# Antibody Fv variants against an HTH gntR-type domain-containing protein

The target is an HTH gntR-type domain-containing protein from Actinomycetes.

Target sequence: MIDHEGPTPLYVQVADAVAARINTGELLPNRPIPSENQLVQEYGVARGTARKAIQLLRERGLVITVVGRGTYVAASTDGQAPAH

Starting Fv, numbered sequentially along each chain: VH: EVQLLESGGGLVQPGGSLRLSCAASGFTISKVSMSWVRQAPGKGLEWVSSISGGGHSNYYADSVKGRFTISRDNSKNTLYLQMNSLRAEDTAVYYCARLNVTAVTTVSKEPVWGQGTTVTVSS VL: QAVLTQPASLSASPGASASLTCTLRSGINVGDMDIYWYQQKPGSPPQYLLRYMSDLMKQQGSGVPSRFSGSKDASANAGILLISGLQSEDEADYYCMIYRNMGNVFGGGTKLTVL

Structure prediction before any mutation:
Amino acid sequence: MIDHEGPTPLYVQVADAVAARINTGELLPNRPIPSENQLVQEYGVARGTARKAIQLLRERGLVITVVGRGTYVAASTDGQAPAH
Amino acid sequence: EVQLLESGGGLVQPGGSLRLSCAASGFTISKVSMSWVRQAPGKGLEWVSSISGGGHSNYYADSVKGRFTISRDNSKNTLYLQMNSLRAEDTAVYYCARLNVTAVTTVSKEPVWGQGTTVTVSS
Amino acid sequence: QAVLTQPASLSASPGASASLTCTLRSGINVGDMDIYWYQQKPGSPPQYLLRYMSDLMKQQGSGVPSRFSGSKDASANAGILLISGLQSEDEADYYCMIYRNMGNVFGGGTKLTVL
Repeated sequence: MIDHEGPTPLYVQVADAVAARINTGELLPNRPIPSENQLVQEYGVARGTARKAIQLLRERGLVITVVGRGTYVAASTDGQAPAH
Repeated sequence: EVQLLESGGGLVQPGGSLRLSCAASGFTISKVSMSWVRQAPGKGLEWVSSISGGGHSNYYADSVKGRFTISRDNSKNTLYLQMNSLRAEDTAVYYCARLNVTAVTTVSKEPVWGQGTTVTVSS
Repeated sequence: QAVLTQPASLSASPGASASLTCTLRSGINVGDMDIYWYQQKPGSPPQYLLRYMSDLMKQQGSGVPSRFSGSKDASANAGILLISGLQSEDEADYYCMIYRNMGNVFGGGTKLTVL
């Protein structure tokens, strides 16, 4: 549930909601996450907020954006620096 | 109240296999991401593998990809790490952990670590 | 370049404060990361201390004294663990951690000596 009146930024709350769906396995690797428009509709936030949420997910490496295709849950990660 | 207890460590020759187990109590492992982290003697912590809640997504460090397999049995509330083709550099204490790996900042459970189980790979 | 860099060692006197840094690699903004801190004493597993995203989004570990606190230094691109009122029992290794690229990333650890 998004708290529109609390002190936590809306884009963080939206990003956390999507991250939780990745963490539970509802959103699977190599599958799309909800689009900006879908996030606006699902969470009742402005488009700029949905965009910032997706940016946060990308910075954290949870999603990748494929130009012309959309934003997808990251399929694999090294998490750590490459082995020597 | 919340506890993680690892088992299955031991002495094994290079090329051998071991299966580590981690029995969880006080919470349900199918609802959260679970991880294995190792620590070689005198060294720092190194993440090895994680499995998502529901078990649909498995992730591995490059150093263990293709050799290690993370899994769980939800009916036993137990996490596993199958380690094959073991090498000397896999020698470490292996910790089972609940690390809240998806960075859910608004609602997250406190990280919990097990006591560790020792794997020694030597001739 | 390491993703997270911690100084290898730090010394401080009993009763003083220690400020332990966890610096993120260029290209990763500390403001976007939930920073986790762990304490490890010899022969023991790591123990969760706290996490810090912001003053409004933080968590103290159960039973962890309030003299342990987290913060960030945006100009240094670093997470900070502050330990005030140092006690001899605070002598330990301290690790920071972030979640990135579907895995956990640990710093190299700082050995804190209380003299």

All structures and binding outcomes here come from computation, not from measurement.

## 1. Heavy Thr102Val + light Met57Ser + light Asn101Arg

This triple mutant is expected to be a far stronger binder than the start and becomes the template. In CDR-H3, heavy Val102 trades threonine's contact with target Asn23 for Asp16 and Ala20 on the same helix. Light Ser57 in CDR-L2 largely withdraws from target Thr8 and Val12, while light Arg101 in CDR-L3 keeps the backbone hydrogen bond to target Arg60 and the contact with Thr77. Heavy Ser33 and Gly54 also engage target Asn23 and Thr24, respectively. This mutant alone cannot apportion the credit.

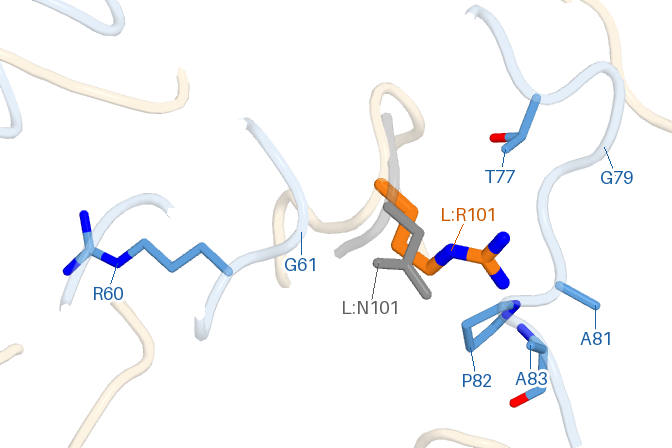
Light Asn101Arg near target Arg60 and Thr77, with the old side chain gray, the new one orange and target residues blue. In every panel, a dashed line is a polar contact in that particular model; a bond that most other predictions lack is treated as absent in the text.

## 2. Light Arg101Asn

Restoring asparagine is expected to give a much weaker binder, so arginine stays. The backbone bond to target Arg60 survives, but the contact with Thr77 goes. Arginine's reach and charge may suit the target's C-terminal loop, although one lost contact hardly explains so large a drop.

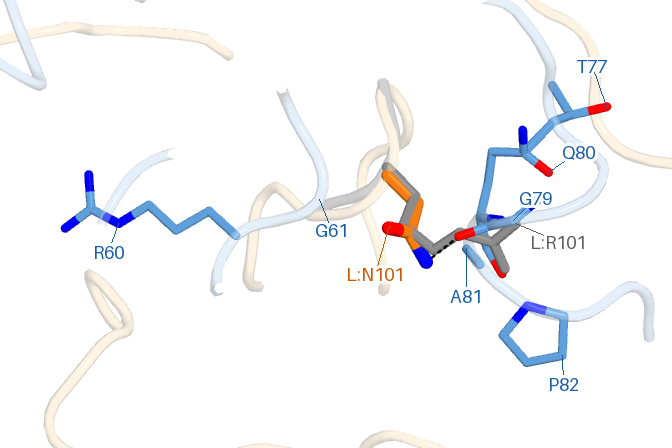
Light Arg101Asn beside target Arg60, Gly61 and Thr77.

## 3. Light Ser57Met

With methionine back, the Fv is expected to be a far weaker binder, and the template keeps serine. Methionine again lies against target Thr8 and Val12, but the salt bridge from light Asp34 to target Arg60 disappears, as does heavy Ser33's contact with target Asn23. New contacts from heavy His56 and Tyr60 do not compensate. My reading is that bulk here nudges the Fv away from more useful interactions.

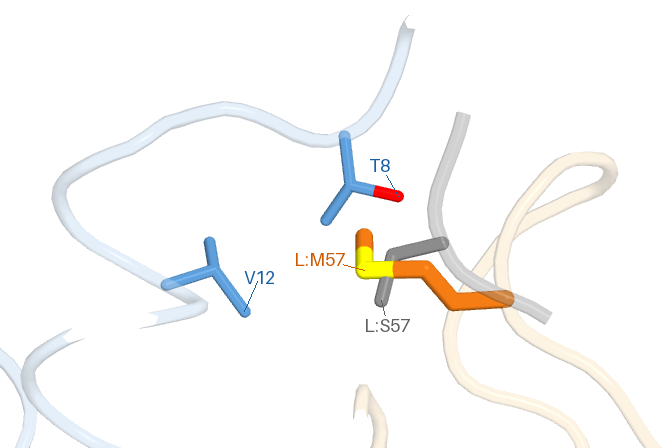
Light Ser57Met beside target Thr8 and Val12.

## 4. Heavy Ser33Asn + light Tyr99Ile

A much weaker binder is expected from this pair, which is dropped. In the template, heavy Ser33 in CDR-H1 touches target Asn23, while light Tyr99 in CDR-L3 hydrogen-bonds to that same asparagine and rests on target Leu62. The mutant cannot be placed reliably, so its contacts are unknown. Either mutation could disturb the fit around Asn23.

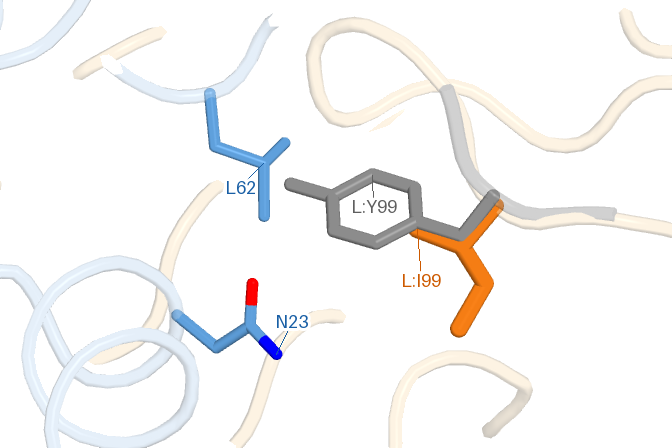
Light Tyr99Ile, laid onto the template's pose, with target Asn23 and Leu62.

## 5. Heavy Tyr59Ile

This CDR-H2 mutant is expected to be a far weaker binder, leaving the template unchanged. The tyrosine lies against target Ser76 in the C-terminal loop; with isoleucine, no dependable binding geometry emerges. A flat ring may offer that loop a surface that a shorter, branched side chain cannot.

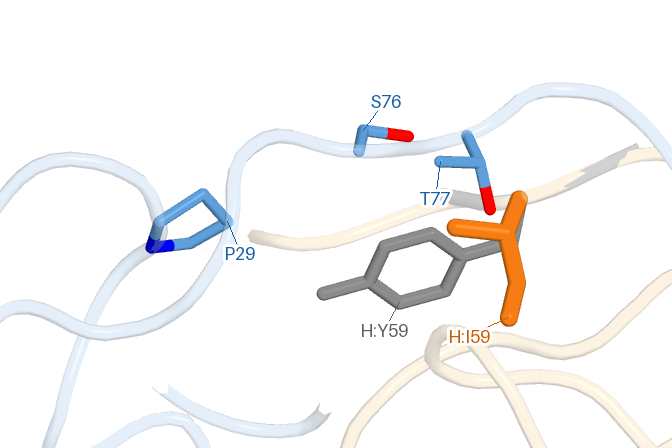
Heavy Tyr59Ile, superimposed on the template's pose, with target Pro29, Ser76 and Thr77.

## 6. Light Tyr99Trp

Tryptophan is expected to make a stronger binder, and this mutant becomes the template. Tyrosine's hydrogen bond to target Asn23 is lost, but the indole packs against that residue, keeps Leu62 and reaches Ala19. The larger ring probably covers the nonpolar patch between helix and loop well enough to outweigh the missing bond.

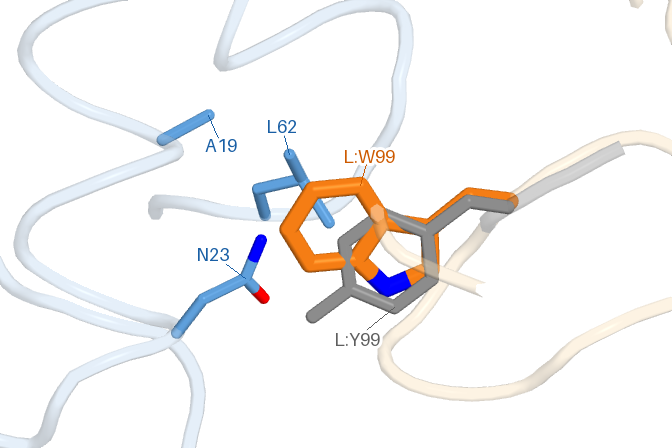
Light Tyr99Trp among target Ala19, Asn23 and Leu62.

## 7. Heavy Gly54Lys + light Asp32Thr

The double mutant is expected to be a stronger binder, and both mutations are carried forward. In CDR-L1, light Thr32 preserves the packing against target Leu56 and Glu59 and the backbone hydrogen bond to Arg60, while removing a negative charge beside Glu59. In CDR-H2, heavy Lys54 keeps its backbone bond to target Thr24, and neighboring Gly53 adds another. Relief of repulsion and better backbone pairing are both plausible causes, and they cannot be separated here.

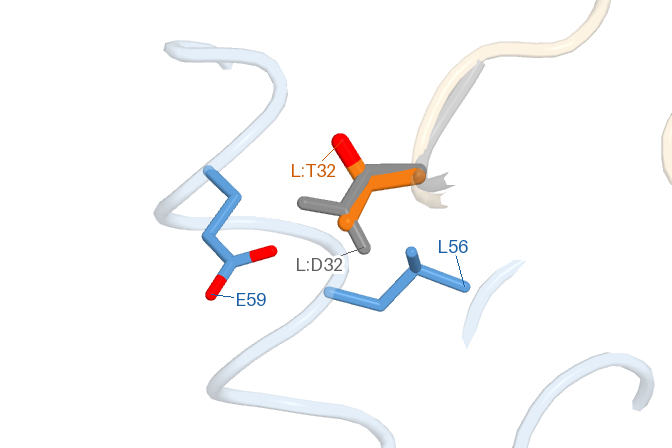
Light Asp32Thr next to target Leu56 and Glu59.

## 8. Heavy Ser57Tyr + light Trp99Ala

Together these are expected to produce a much weaker binder, and neither is kept. The template's heavy Ser57 in CDR-H2 sits against target Pro29, and light Trp99 spans target Ala19, Asn23 and Leu62. The mutant has no trustworthy docked structure. Alanine would presumably leave a hollow where the indole sits, but tyrosine might also crowd Pro29.

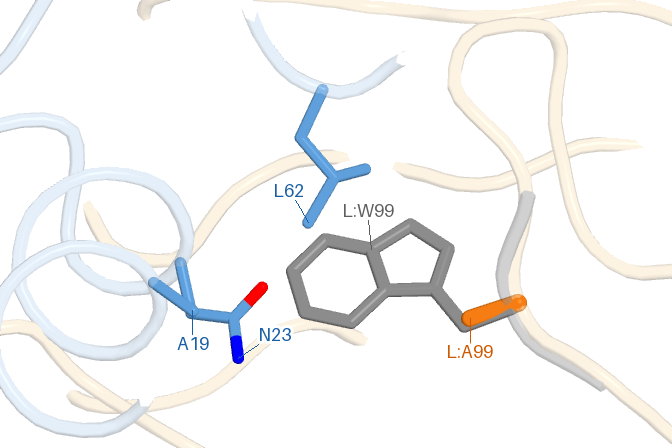
Light Trp99Ala, placed on the template's pose, with target Ala19, Asn23 and Leu62.

## 9. Light Leu56Trp

Here the mutant is expected to be about as strong a binder as the template, which retains leucine. Either residue at this CDR-L2 position contacts target Pro7 and makes a backbone hydrogen bond to Thr8. Elsewhere, heavy Trp47 gains a contact with target Thr77. The target's N-terminal loop seems to tolerate the larger ring without rewarding it.

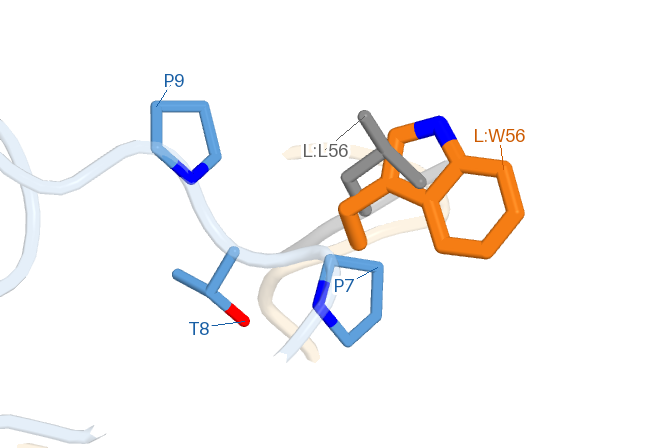
Light Leu56Trp alongside target Pro7, Thr8 and Pro9.

## 10. Heavy Val104Leu + light Asp34Gly + light Arg101Lys

This combination is expected to be a weaker binder and is set aside. In CDR-H3, heavy Leu104 keeps target Asp16 but exchanges Gln13 and Ala17 for Ala20. Light Gly34 in CDR-L1 removes a like charge near target Asp16, along with the salt bridge to Arg60. Light Lys101 adds contacts with target Gly61, Thr77 and Asp78. I suspect the lost salt bridge or the shifted helix packing outweighs those gains.

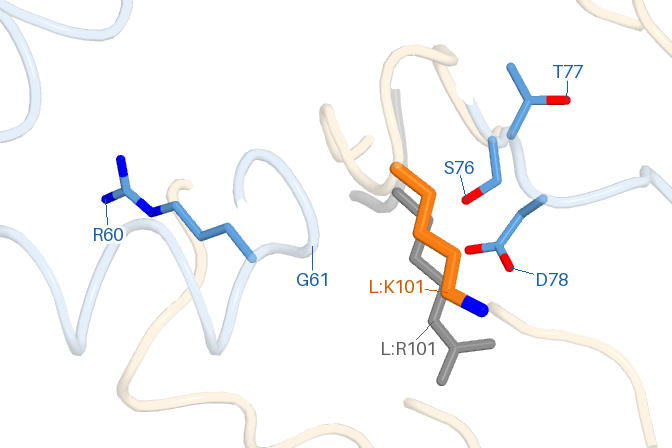
Light Arg101Lys with target Arg60, Gly61, Thr77 and Asp78.

## 11. Heavy Val32Tyr + heavy Gly53Lys + light Trp99Phe

The expectation is a far weaker binder, so the template stands. Before mutation, heavy Val32 in CDR-H1 only grazes target Asn23, and heavy Gly53 pairs its backbone with target Asn23 and Thr24. The mutant's placement is too uncertain to read. Larger side chains could obstruct this close approach to the helix end, and light Phe99 may cover less of target Ala19, Asn23 and Leu62 than tryptophan does.

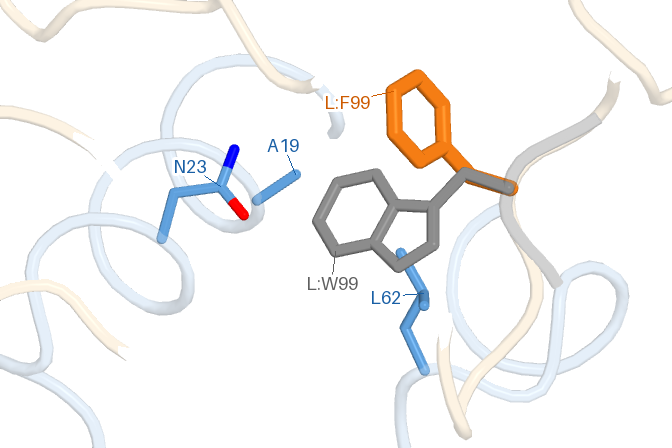
Light Trp99Phe, overlaid on the template's pose, with target Ala19, Asn23 and Leu62.

## 12. Light Thr32His + light Ser57Trp

These two mutations are expected to yield a weaker binder and are not retained. Light His32 reproduces threonine's contacts with target Leu56, Glu59 and Arg60. Light Trp57 presses against target Thr8 and Val12, which serine hardly reaches, and hydrogen-bonds to Asp16. The added contacts do not explain the loss. It echoes the result with methionine at light 57, though histidine may share the blame.

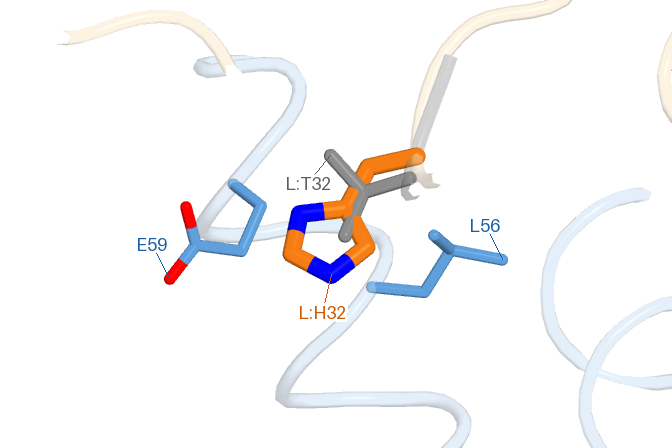
Light Thr32His next to target Leu56 and Glu59.

## 13. Heavy Asn58Val + heavy Val104Ile

A binder of similar strength is expected, and the template is unchanged. Heavy Val58 in CDR-H2 gives up a marginal contact with target Thr77. Heavy Ile104 keeps valine's contacts with target Gln13, Asp16 and Ala17 and extends to Met1 and Ile2. Their shared beta branching probably preserves the fit on the helix, although opposing effects of the two mutations could also cancel.

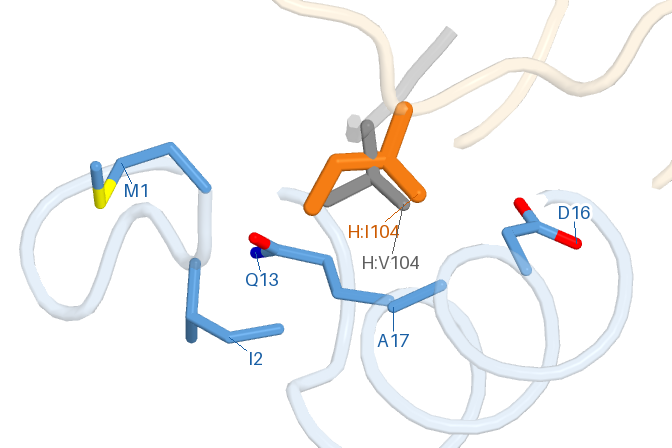
Heavy Val104Ile with target Met1, Ile2, Gln13, Asp16 and Ala17.

## 14. Heavy Val104Thr + light Asp34His + light Arg101Phe

This mutant is expected to be a weaker binder and goes no further. The more polar heavy Thr104 only brushes the helix that valine packs against. Light His34 hydrogen-bonds to target Asp16 but forfeits the salt bridge to Arg60. Light Phe101 keeps the backbone bond to Arg60 and adds target Gly61. Looser packing, the missing salt bridge and the loss of arginine could each contribute.

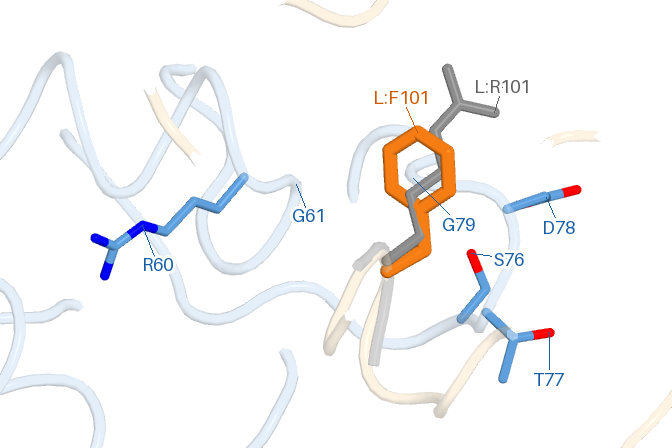
Light Arg101Phe near target Arg60, Gly61 and Thr77.

## 15. Heavy Asn100Leu + light Arg101Tyr

The pair is expected to make a much weaker binder and is discarded. In CDR-H3, heavy Leu100 loses asparagine's backbone hydrogen bond to target Asn23, and the framework residue heavy Tyr60 loses its bond to target Thr77. Light Tyr101 holds the bond to target Arg60 and reaches Gly61, Ala81 and Pro82. Packing on the presumably mobile tail may be poor compensation, but neither mutation is isolated.

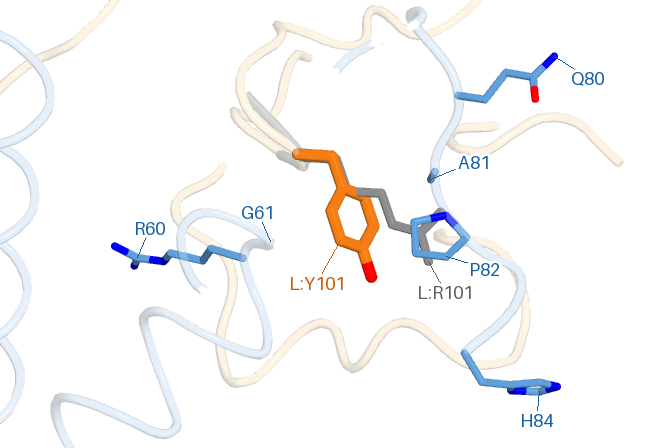
Light Arg101Tyr with target Arg60, Gly61, Ala81 and Pro82.

## The final template and what the target favors

Mutant 7 is the best of the series and is expected to be a far stronger binder than the start, with a confidently modelled interface. It carries heavy Gly54Lys + Thr102Val and light Asp32Thr + Met57Ser + Tyr99Trp + Asn101Arg.

Final Fv: VH: EVQLLESGGGLVQPGGSLRLSCAASGFTISKVSMSWVRQAPGKGLEWVSSISGKGHSNYYADSVKGRFTISRDNSKNTLYLQMNSLRAEDTAVYYCARLNVVAVTTVSKEPVWGQGTTVTVSS VL: QAVLTQPASLSASPGASASLTCTLRSGINVGTMDIYWYQQKPGSPPQYLLRYMSDLSKQQGSGVPSRFSGSKDASANAGILLISGLQSEDEADYYCMIWRRMGNVFGGGTKLTVL

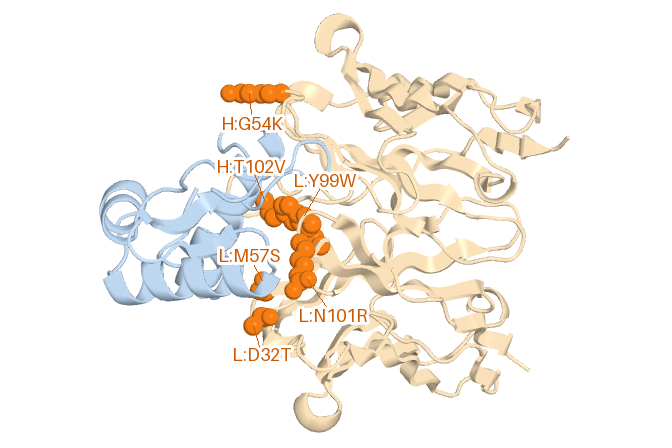
The final complex, with the target pale blue, the Fv pale orange and side chains that differ from the start as orange spheres.

Single mutations give the clearest guidance. The predictions favor tryptophan over tyrosine at light 99, against target Ala19, Asn23 and Leu62. They also favor arginine over asparagine at light 101, a small serine over methionine at light 57, and tyrosine over isoleucine at heavy 59.

Combined mutations support softer preferences. Along the target helix, the predictions favor nonpolar, beta-branched residues at heavy 102 and 104, with heavy Ser33, Gly53 and Asn100 preserved around target Asn23. They lean toward a neutral light 32 beside target Glu59 and an acidic light 34 to pair with target Arg60.

They disfavor bulk at light 57, shrinking light 99, and trading the hydrogen bonds at target Asn23 or the salt bridge at Arg60 for extra peripheral contacts.